The target is the transcription regulator TrmB N-terminal domain-containing protein from Pyrodictium.

Target sequence: MRDLEERLRRLLGLSGYEARVYLAVLQGATRPREIAEEANVPPQRIYDVLRSLQRRGLVAQTGDGYQAVPPSRSLLVEAERLLAEASEKAEELRRLARELERRVAHAAREYVAVEEGVHRAVAAASAALEECGEKPWIMAYKAAEKAVELLPVLQPLLSLLAGRGARVIVYRGARVPEEALQQVGRLPGVEVRVSDAVLLDMMVACDTVVIGAPGRAGSVVAVVAVNQGFADALKRRIEAIWRDSEPPPGGPAKP

Starting minibinder sequence: MSEFERIFKRILEALREIEDPDERIDALLAALSVLLEDGGDDELAREVARQLVEDFIRYQKTGEVPDFPGNPAVRRFKERLRR

Predicted starting complex, target first:
Amino acid sequence: MRDLEERLRRLLGLSGYEARVYLAVLQGATRPREIAEEANVPPQRIYDVLRSLQRRGLVAQTGDGYQAVPPSRSLLVEAERLLAEASEKAEELRRLARELERRVAHAAREYVAVEEGVHRAVAAASAALEECGEKPWIMAYKAAEKAVELLPVLQPLLSLLAGRGARVIVYRGARVPEEALQQVGRLPGVEVRVSDAVLLDMMVACDTVVIGAPGRAGSVVAVVAVNQGFADALKRRIEAIWRDSEPPPGGPAKP
Amino acid sequence: MSEFERIFKRILEALREIEDPDERIDALLAALSVLLEDGGDDELAREVARQLVEDFIRYQKTGEVPDFPGNPAVRRFKERLRR
């Protein structure tokens, strides 16, 4: 019970009174006096707390009492609200980034940075791809073995690659189902090959190199290097590996 | 010169001694592969990897192994090694 109270406060922003009252209603208390007693809330506060919970969509008035809106519905509504709010902030940040770049930015043209976490690593790769009109070169080493597990997080990147195409070289020793390789090769403009020469997970998109490593327990880090000379050197090396690479097992996908 | 600085400089010098640019890139990728695969969750290994890439890029431009810079991340790394 105390764990549920703490989670309700953290995830929904409820006060201690609100969380306890909500739990009392979920446990079957219906009348305000009964609810106040069960929740250990002062009787003079109960109507304000219930009214607040009602405005949040967590309880509903039924006759002279209250009942909880099913948590599977009310908490889902709150989850969608949080996603919408986060999406709006993300869109505002994108607009602000473009405005700052146009108007005031005196920023590094070349740099090397670390992005920690799978979401940040994927965002860095996506940002690099959005700024590049060419097909990226991709080497897939150990990350290929985790691709199915990471698919929900990879969706933004996969969407960009489906619109752009890519040349992908997968490490031959990677334990990846043949069907998965064929499905990736069916994406528009995406070509998949295999080679023993792949040693590292990376993407080269225009002047940007994103070097990734999946850690234990699903952690990911990316080293992001923005440098035209470095990117060109890596492209030449990847192109050489591509020339000596082989079709995936089961052959390349046919249109 | 600290032990870390000595090791880091030797890695860069070894990469410089490889005359073939493609082999030099392969050696860099191999070093990064080992560093990131074994120490990927370690903040220190990540900063070493970042610095290795940055110094390799600088070496590629100049042909010289740089003096070990006063990079704040490298300095913090050195301080952690002393603990």

Every structure and binding effect described here comes from computation, and none has been measured.

What happens when the binder's third helix takes the swaps E47P and A49G together? The variant is predicted to bind more weakly than the starting sequence, which remains the working design, the best so far. Binder E47 and A49 only graze target V114 and V223, respectively, and the variant cannot be placed reliably on the target. Proline interrupts a helix's backbone hydrogen bonds and glycine adds flexibility, so a disturbed helix is a plausible cause, though either swap could be responsible.

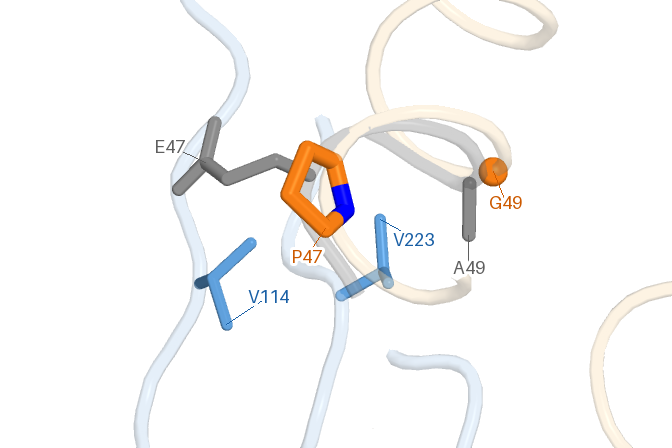
E47P and A49G near target V114 and V223, with old side chains in gray, new ones in orange and target residues in blue. Dashes in these pictures mark polar contacts in a single prediction; the text follows the consensus of the predictions, so the two can differ.

How does the binder fare with L29K in its second helix and I57Y in its third? The pair is predicted to be severely damaging and is dropped. Binder L29 lies against target M202 and L234, while I57 rests on target N227 and F230. With both replaced, no dependable binding arrangement emerges. Lysine brings a charge to a nonpolar patch and tyrosine needs more room than isoleucine, but their effects cannot be separated here.

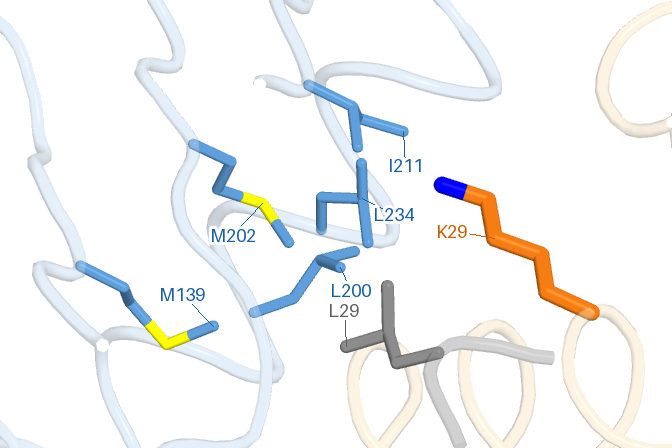
L29K, with the variant laid onto the earlier design's pose, among target M139, L200, M202, I211 and L234.

What do L36V and E37R do at the end of the second helix? This variant underperforms in silico and is set aside. In the working design, L36 contacts target A213 and E37 forms a salt bridge with target K142; the variant's placement is uncertain. Valine shortens the first side chain, and arginine puts a positive charge where a negative one pairs with the target's lysine. Either change could account for the result.

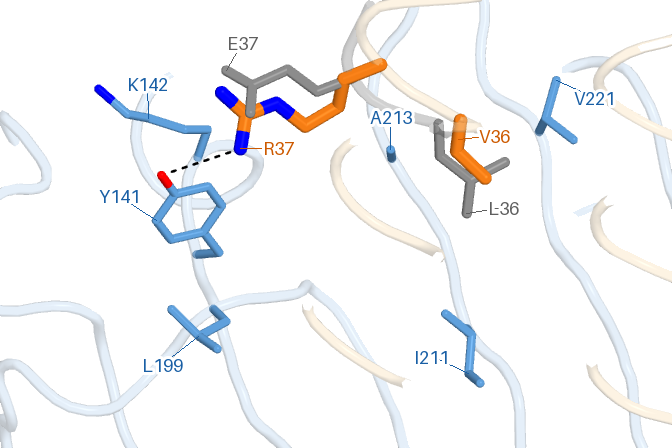
L36V and E37R beside target Y141, K142, A213 and V221.

What comes of two aromatic swaps in the second helix, I25F and L29Y? Predicted binding is far weaker, so neither is kept. Binder I25 meets target A233, L234 and R237, and L29 shares L234 while also reaching M202. The variant has no trustworthy bound model. Two rigid rings a helical turn apart may crowd a surface that suits the smaller originals, although neither ring is tested alone.

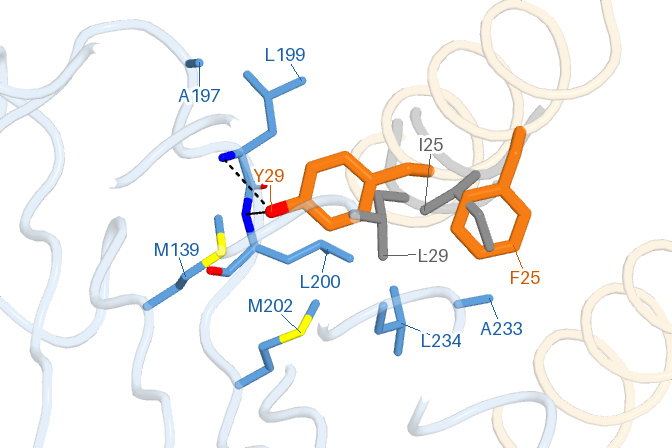
I25F and L29Y with target L200, M202, A233 and L234.

What is the effect of L28K by itself? It is predicted to destabilize the complex, and leucine stays. From the second helix, L28 presses against the ring of target F230, whereas the lysine variant settles into no clear position. The target's F230 is also met by binder V53, F56 and I57, so lysine probably introduces a charge into a hydrophobic cluster where it is hard to keep solvated.

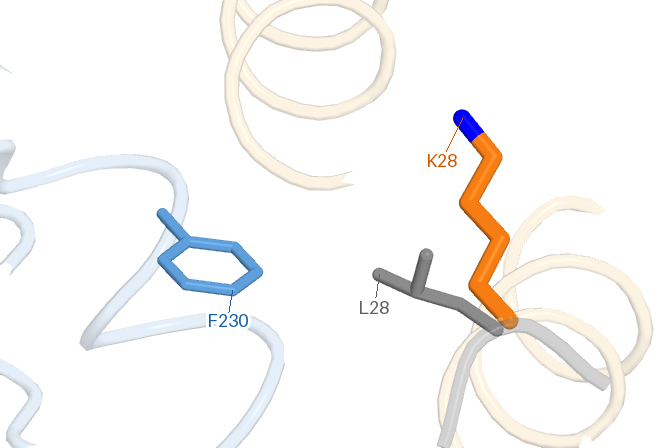
L28K next to target F230.

What about E43F, near the start of the third helix? The swap is predicted to be tolerated, with essentially no change, and is not adopted. Binder E43 only brushes target E116, and phenylalanine finds no lasting partner on the target. Removing an acid near another acid might seem helpful, but this position appears too peripheral for either its charge or a new ring to matter much.

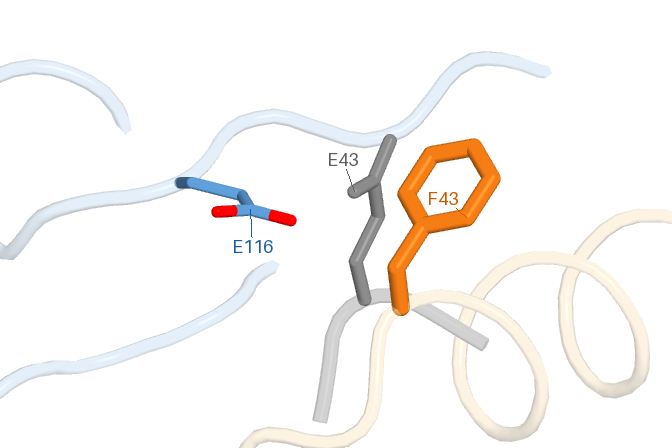
E43F near target E116.

How does L32T compare with the working design? It is predicted to bind more weakly and is discarded. Binder L32, in the middle of the second helix, leans on target L200. With threonine there, the binder's position on the target becomes doubtful. Threonine is smaller and carries a hydroxyl, so it likely offers too little nonpolar surface to the target's leucine.

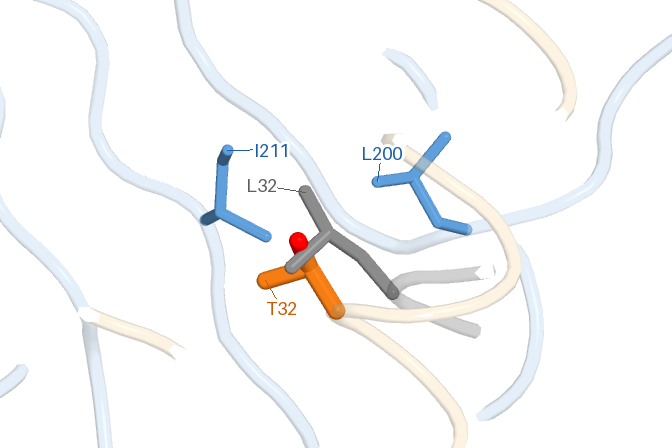
L32T beside target L200 and I211.

What does L28F do in the second helix? Predicted binding is much stronger, and this variant becomes the working design. Phenylalanine contacts target F230, just as leucine does. Elsewhere, binder R46 gains a contact with target V114 and binder R50 loses one with target A113. Since position 28 keeps the same partner, the gain probably comes from a better fit, with a broad aromatic ring filling the space beside the target's ring more completely.

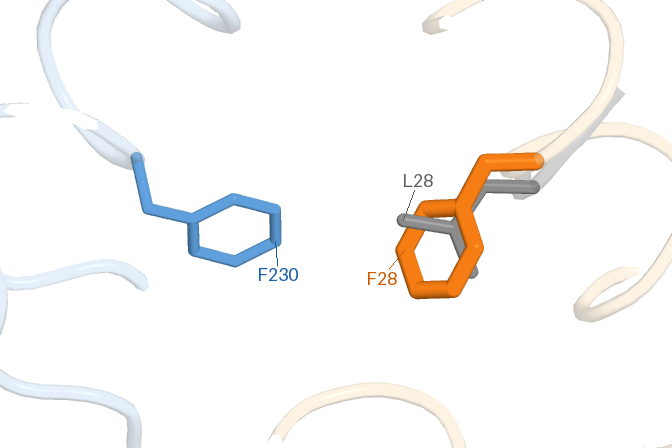
L28F against target F230.

What follows from L36I, which changes a side chain's shape but not its size? The swap is predicted to be damaging, so L36 is retained. Isoleucine still meets target A213, but binder R46 loses target V114, and the salt bridge between binder K61 and target E110 disappears. Branching next to the backbone may shift how the binder sits. That would also fit the earlier variant containing valine here, though that one includes a second swap.

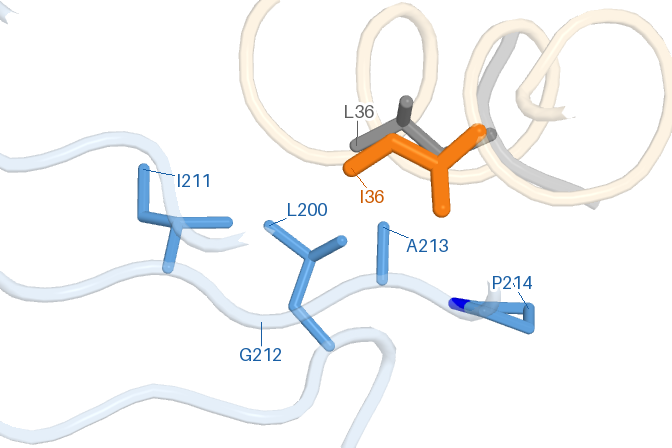
L36I with target L200, I211, A213 and P214.

What happens with Q60L, late in the third helix? It is predicted to be advantageous and joins F28 in the working design. Glutamine makes only glancing contact with target F230 and A233, while leucine nestles against both. Replacing a polar amide with a compact hydrocarbon side chain appears to extend the hydrophobic cluster around the target's phenylalanine.

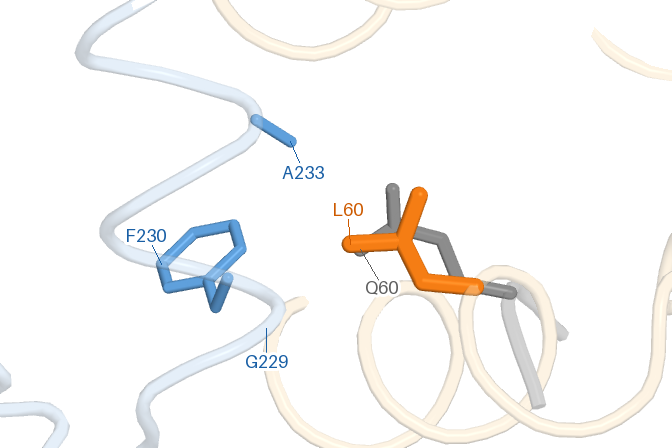
Q60L beside target G229, F230 and A233.

How does the binder respond to L32I? Predicted binding is about the same, and the working design keeps leucine. By this stage L32 only skims target L200 and I211; isoleucine skims I211 alone, and binder D41 gains a hydrogen bond to target S219. Taken with the threonine result on an earlier design, this suggests that position 32 needs hydrophobic bulk more than a precise shape.

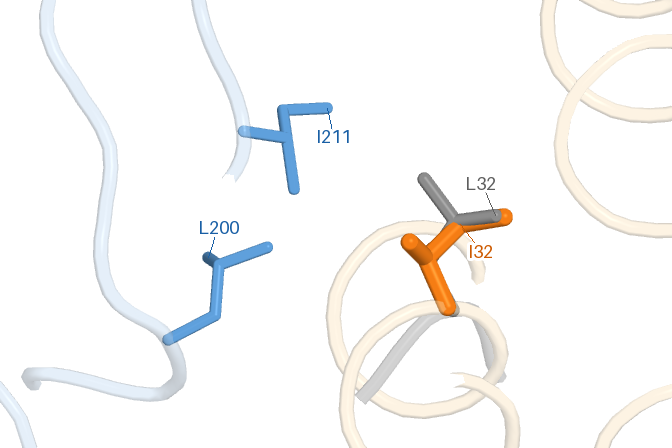
L32I near target L200 and I211.

What is the result of F28M, exchanging a ring for a flexible chain? The variant underperforms by a wide margin in silico, so F28 stays. Where phenylalanine sits firmly against target F230, methionine hardly reaches it. Binder L60 also loses target A233, and a new contact between binder V53 and target V223 does not make up the difference. With leucine, lysine and methionine all trailing phenylalanine, the likely lesson is that this site rewards a broad, rigid face as well as hydrophobicity.

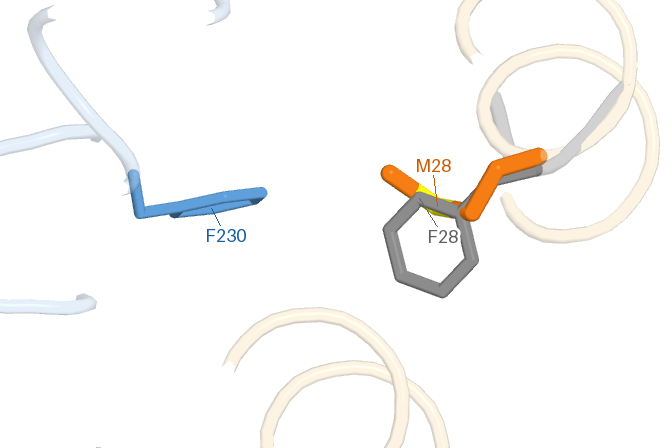
F28M next to target F230.

What does R46K change in the third helix? It is predicted to be tolerated, with no real gain or loss, and arginine is kept. Both side chains lie along target V114, E116 and V221 and form a salt bridge with E116. In the variant, binder E43 comes close to the like charge of target E116, and binder L29 loses target M202. A long side chain with a positive tip seems sufficient at position 46.

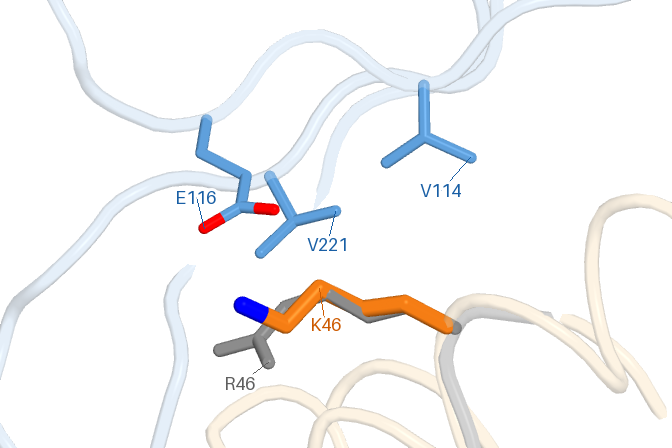
R46K with target V114, E116 and V221.

How does D26F, early in the second helix, turn out? It is predicted to destabilize the complex greatly and is rejected. Binder D26 forms a salt bridge with target R237, and without it the variant has no convincing bound arrangement. Phenylalanine cannot pair with the arginine's charge and is much bulkier. The lost bridge is a likely cause, perhaps compounded by crowding.

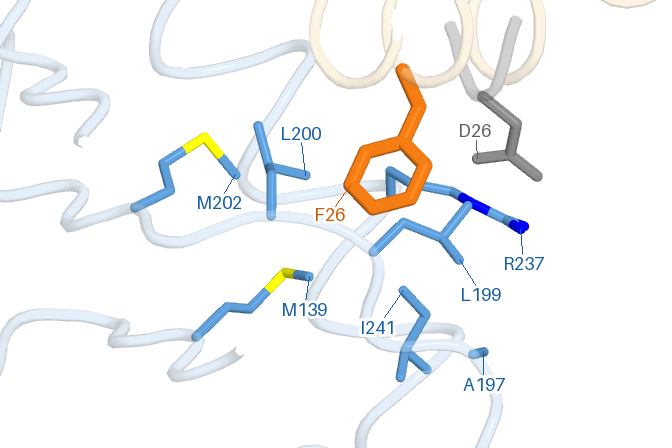
D26F among target L199, L200, M202, R237 and I241.

What comes of S33V in the same helix? The variant is predicted to bind far more weakly, and serine remains. Binder S33 makes a hydrogen bond to the backbone of target L199; valine cannot, and contacts target L200 instead. Binder L32 picks up target I211, while binder L29 loses target M202. The new nonpolar contacts apparently do not repay the loss of a small hydroxyl-bearing side chain that fits close to the target's loop.

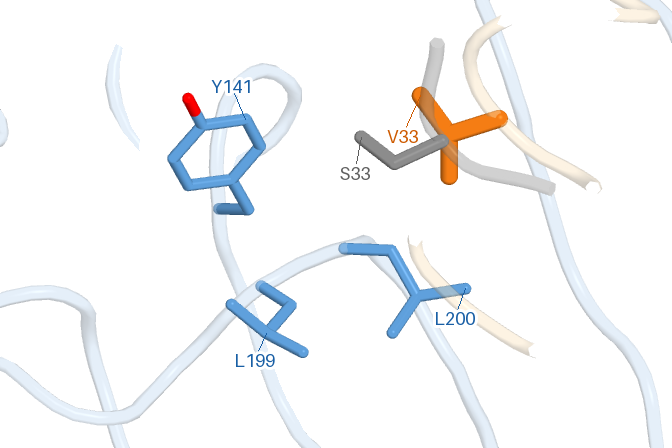
S33V beside target Y141, L199 and L200.

How does L60Y fare late in the third helix? Predicted binding is much weaker, so the swap is not carried forward. Leucine meets both target F230 and A233, but tyrosine keeps only A233. Binder R46 also loses target V114, while binder V53 gains target V223. The large ring probably cannot tuck in beside the target's F230 as leucine does, so the benefit of an aromatic side chain at position 28 does not transfer here.

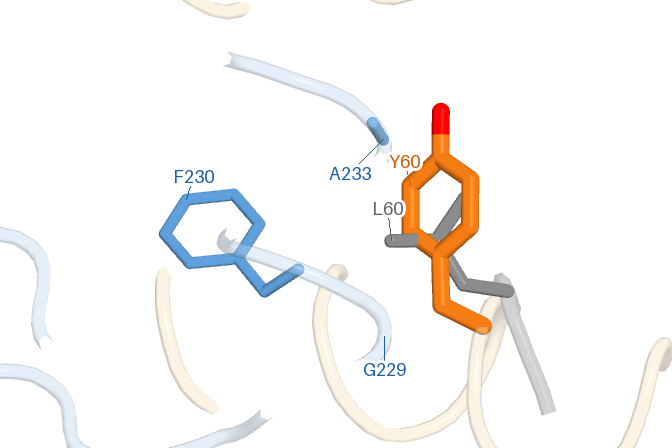
L60Y with target G229, F230 and A233.

And what of L60M at that position? It underperforms in silico, less sharply than tyrosine, and L60 is kept. Methionine preserves the contacts with target F230 and A233, though binder L29 loses target L200. The local contacts do not explain the decline. One possibility, consistent with the glutamine and tyrosine results, is that leucine's compact, branched, nonpolar shape fits best.

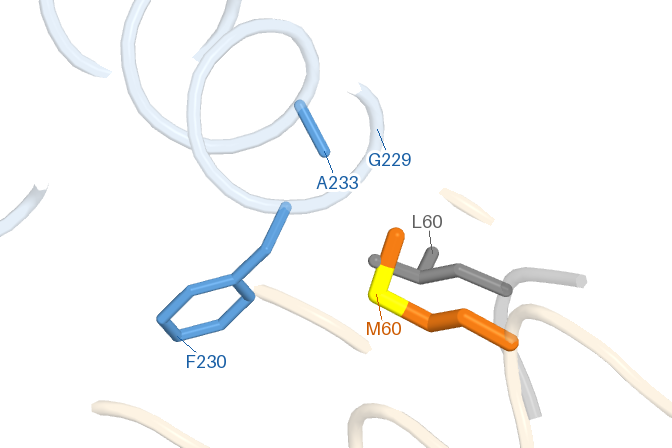
L60M near target G229, F230 and A233.

What happens when D38N in the second helix is combined with V53T in the third? The pair is predicted to stabilize the complex, and both swaps enter the working design. Binder D38 has no consistent target partner, while N38 lightly brushes target R216. Threonine keeps V53's contacts with target V112 and F230 and adds V223. Binder L32 also gains target I211, and L36 gains target V221. Threonine is close to valine in shape, which may allow a slightly closer fit, but neither swap can be credited alone.

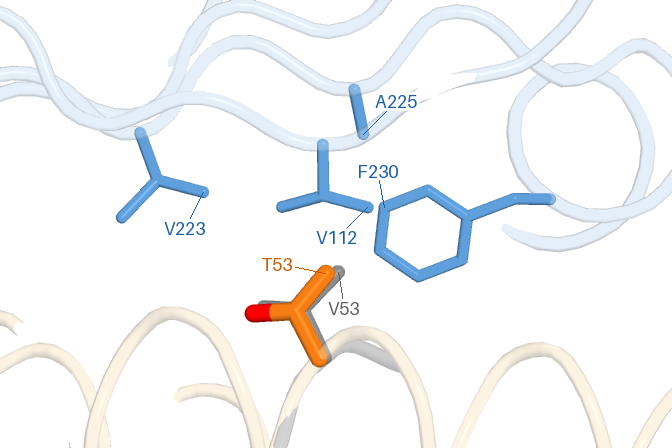
V53T among target V112, V223, A225 and F230.

The best design overall carries L28F, D38N, V53T and Q60L. It is predicted to bind much more tightly than the starting minibinder, and its interface is modelled with confidence.

Final sequence: MSEFERIFKRILEALREIEDPDERIDAFLAALSVLLENGGDDELAREVARQLTEDFIRYLKTGEVPDFPGNPAVRRFKERLRR

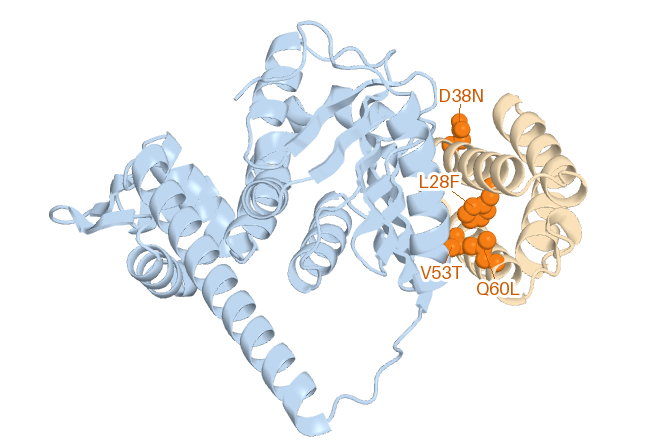
The whole final complex, with the target in pale blue, the binder in pale orange and the side chains that differ from the start as orange spheres.

For this target, the predictions favor a close-fitting, mostly hydrophobic cluster around its F230, formed by binder positions 28, 53, 56, 57 and 60. Of the residues tried, phenylalanine does best at 28 and leucine at 60, where it also reaches target A233. Threonine is accommodated at 53, at least alongside N38. Along the second helix, the favored designs keep leucine at 29 against target L200, M202 and L234, leucine or isoleucine at 32 near target I211, and leucine at 36 by target V221 and V223.

Around these contacts, the predictions favor aspartate at binder position 26, paired with target R237, and arginine or lysine at 46, paired with target E116. Serine is preferred to valine at 33, although its backbone hydrogen bond is not among the final model's main contacts. That model also retains binder E37's salt bridge to target K142, with binder R50 and E54 lying against target V112.

The predictions disfavor lysine or methionine at binder position 28, threonine at 32, isoleucine at 36, methionine at 60, and aromatic rings at 26 or 60. Paired swaps give less certain warnings against proline and glycine within the third helix, lysine at 29, charge reversal at 37, and rings at 25, 29 or 57. Added hydrophobic bulk is favored only where its shape suits the target and it displaces no useful polar interaction.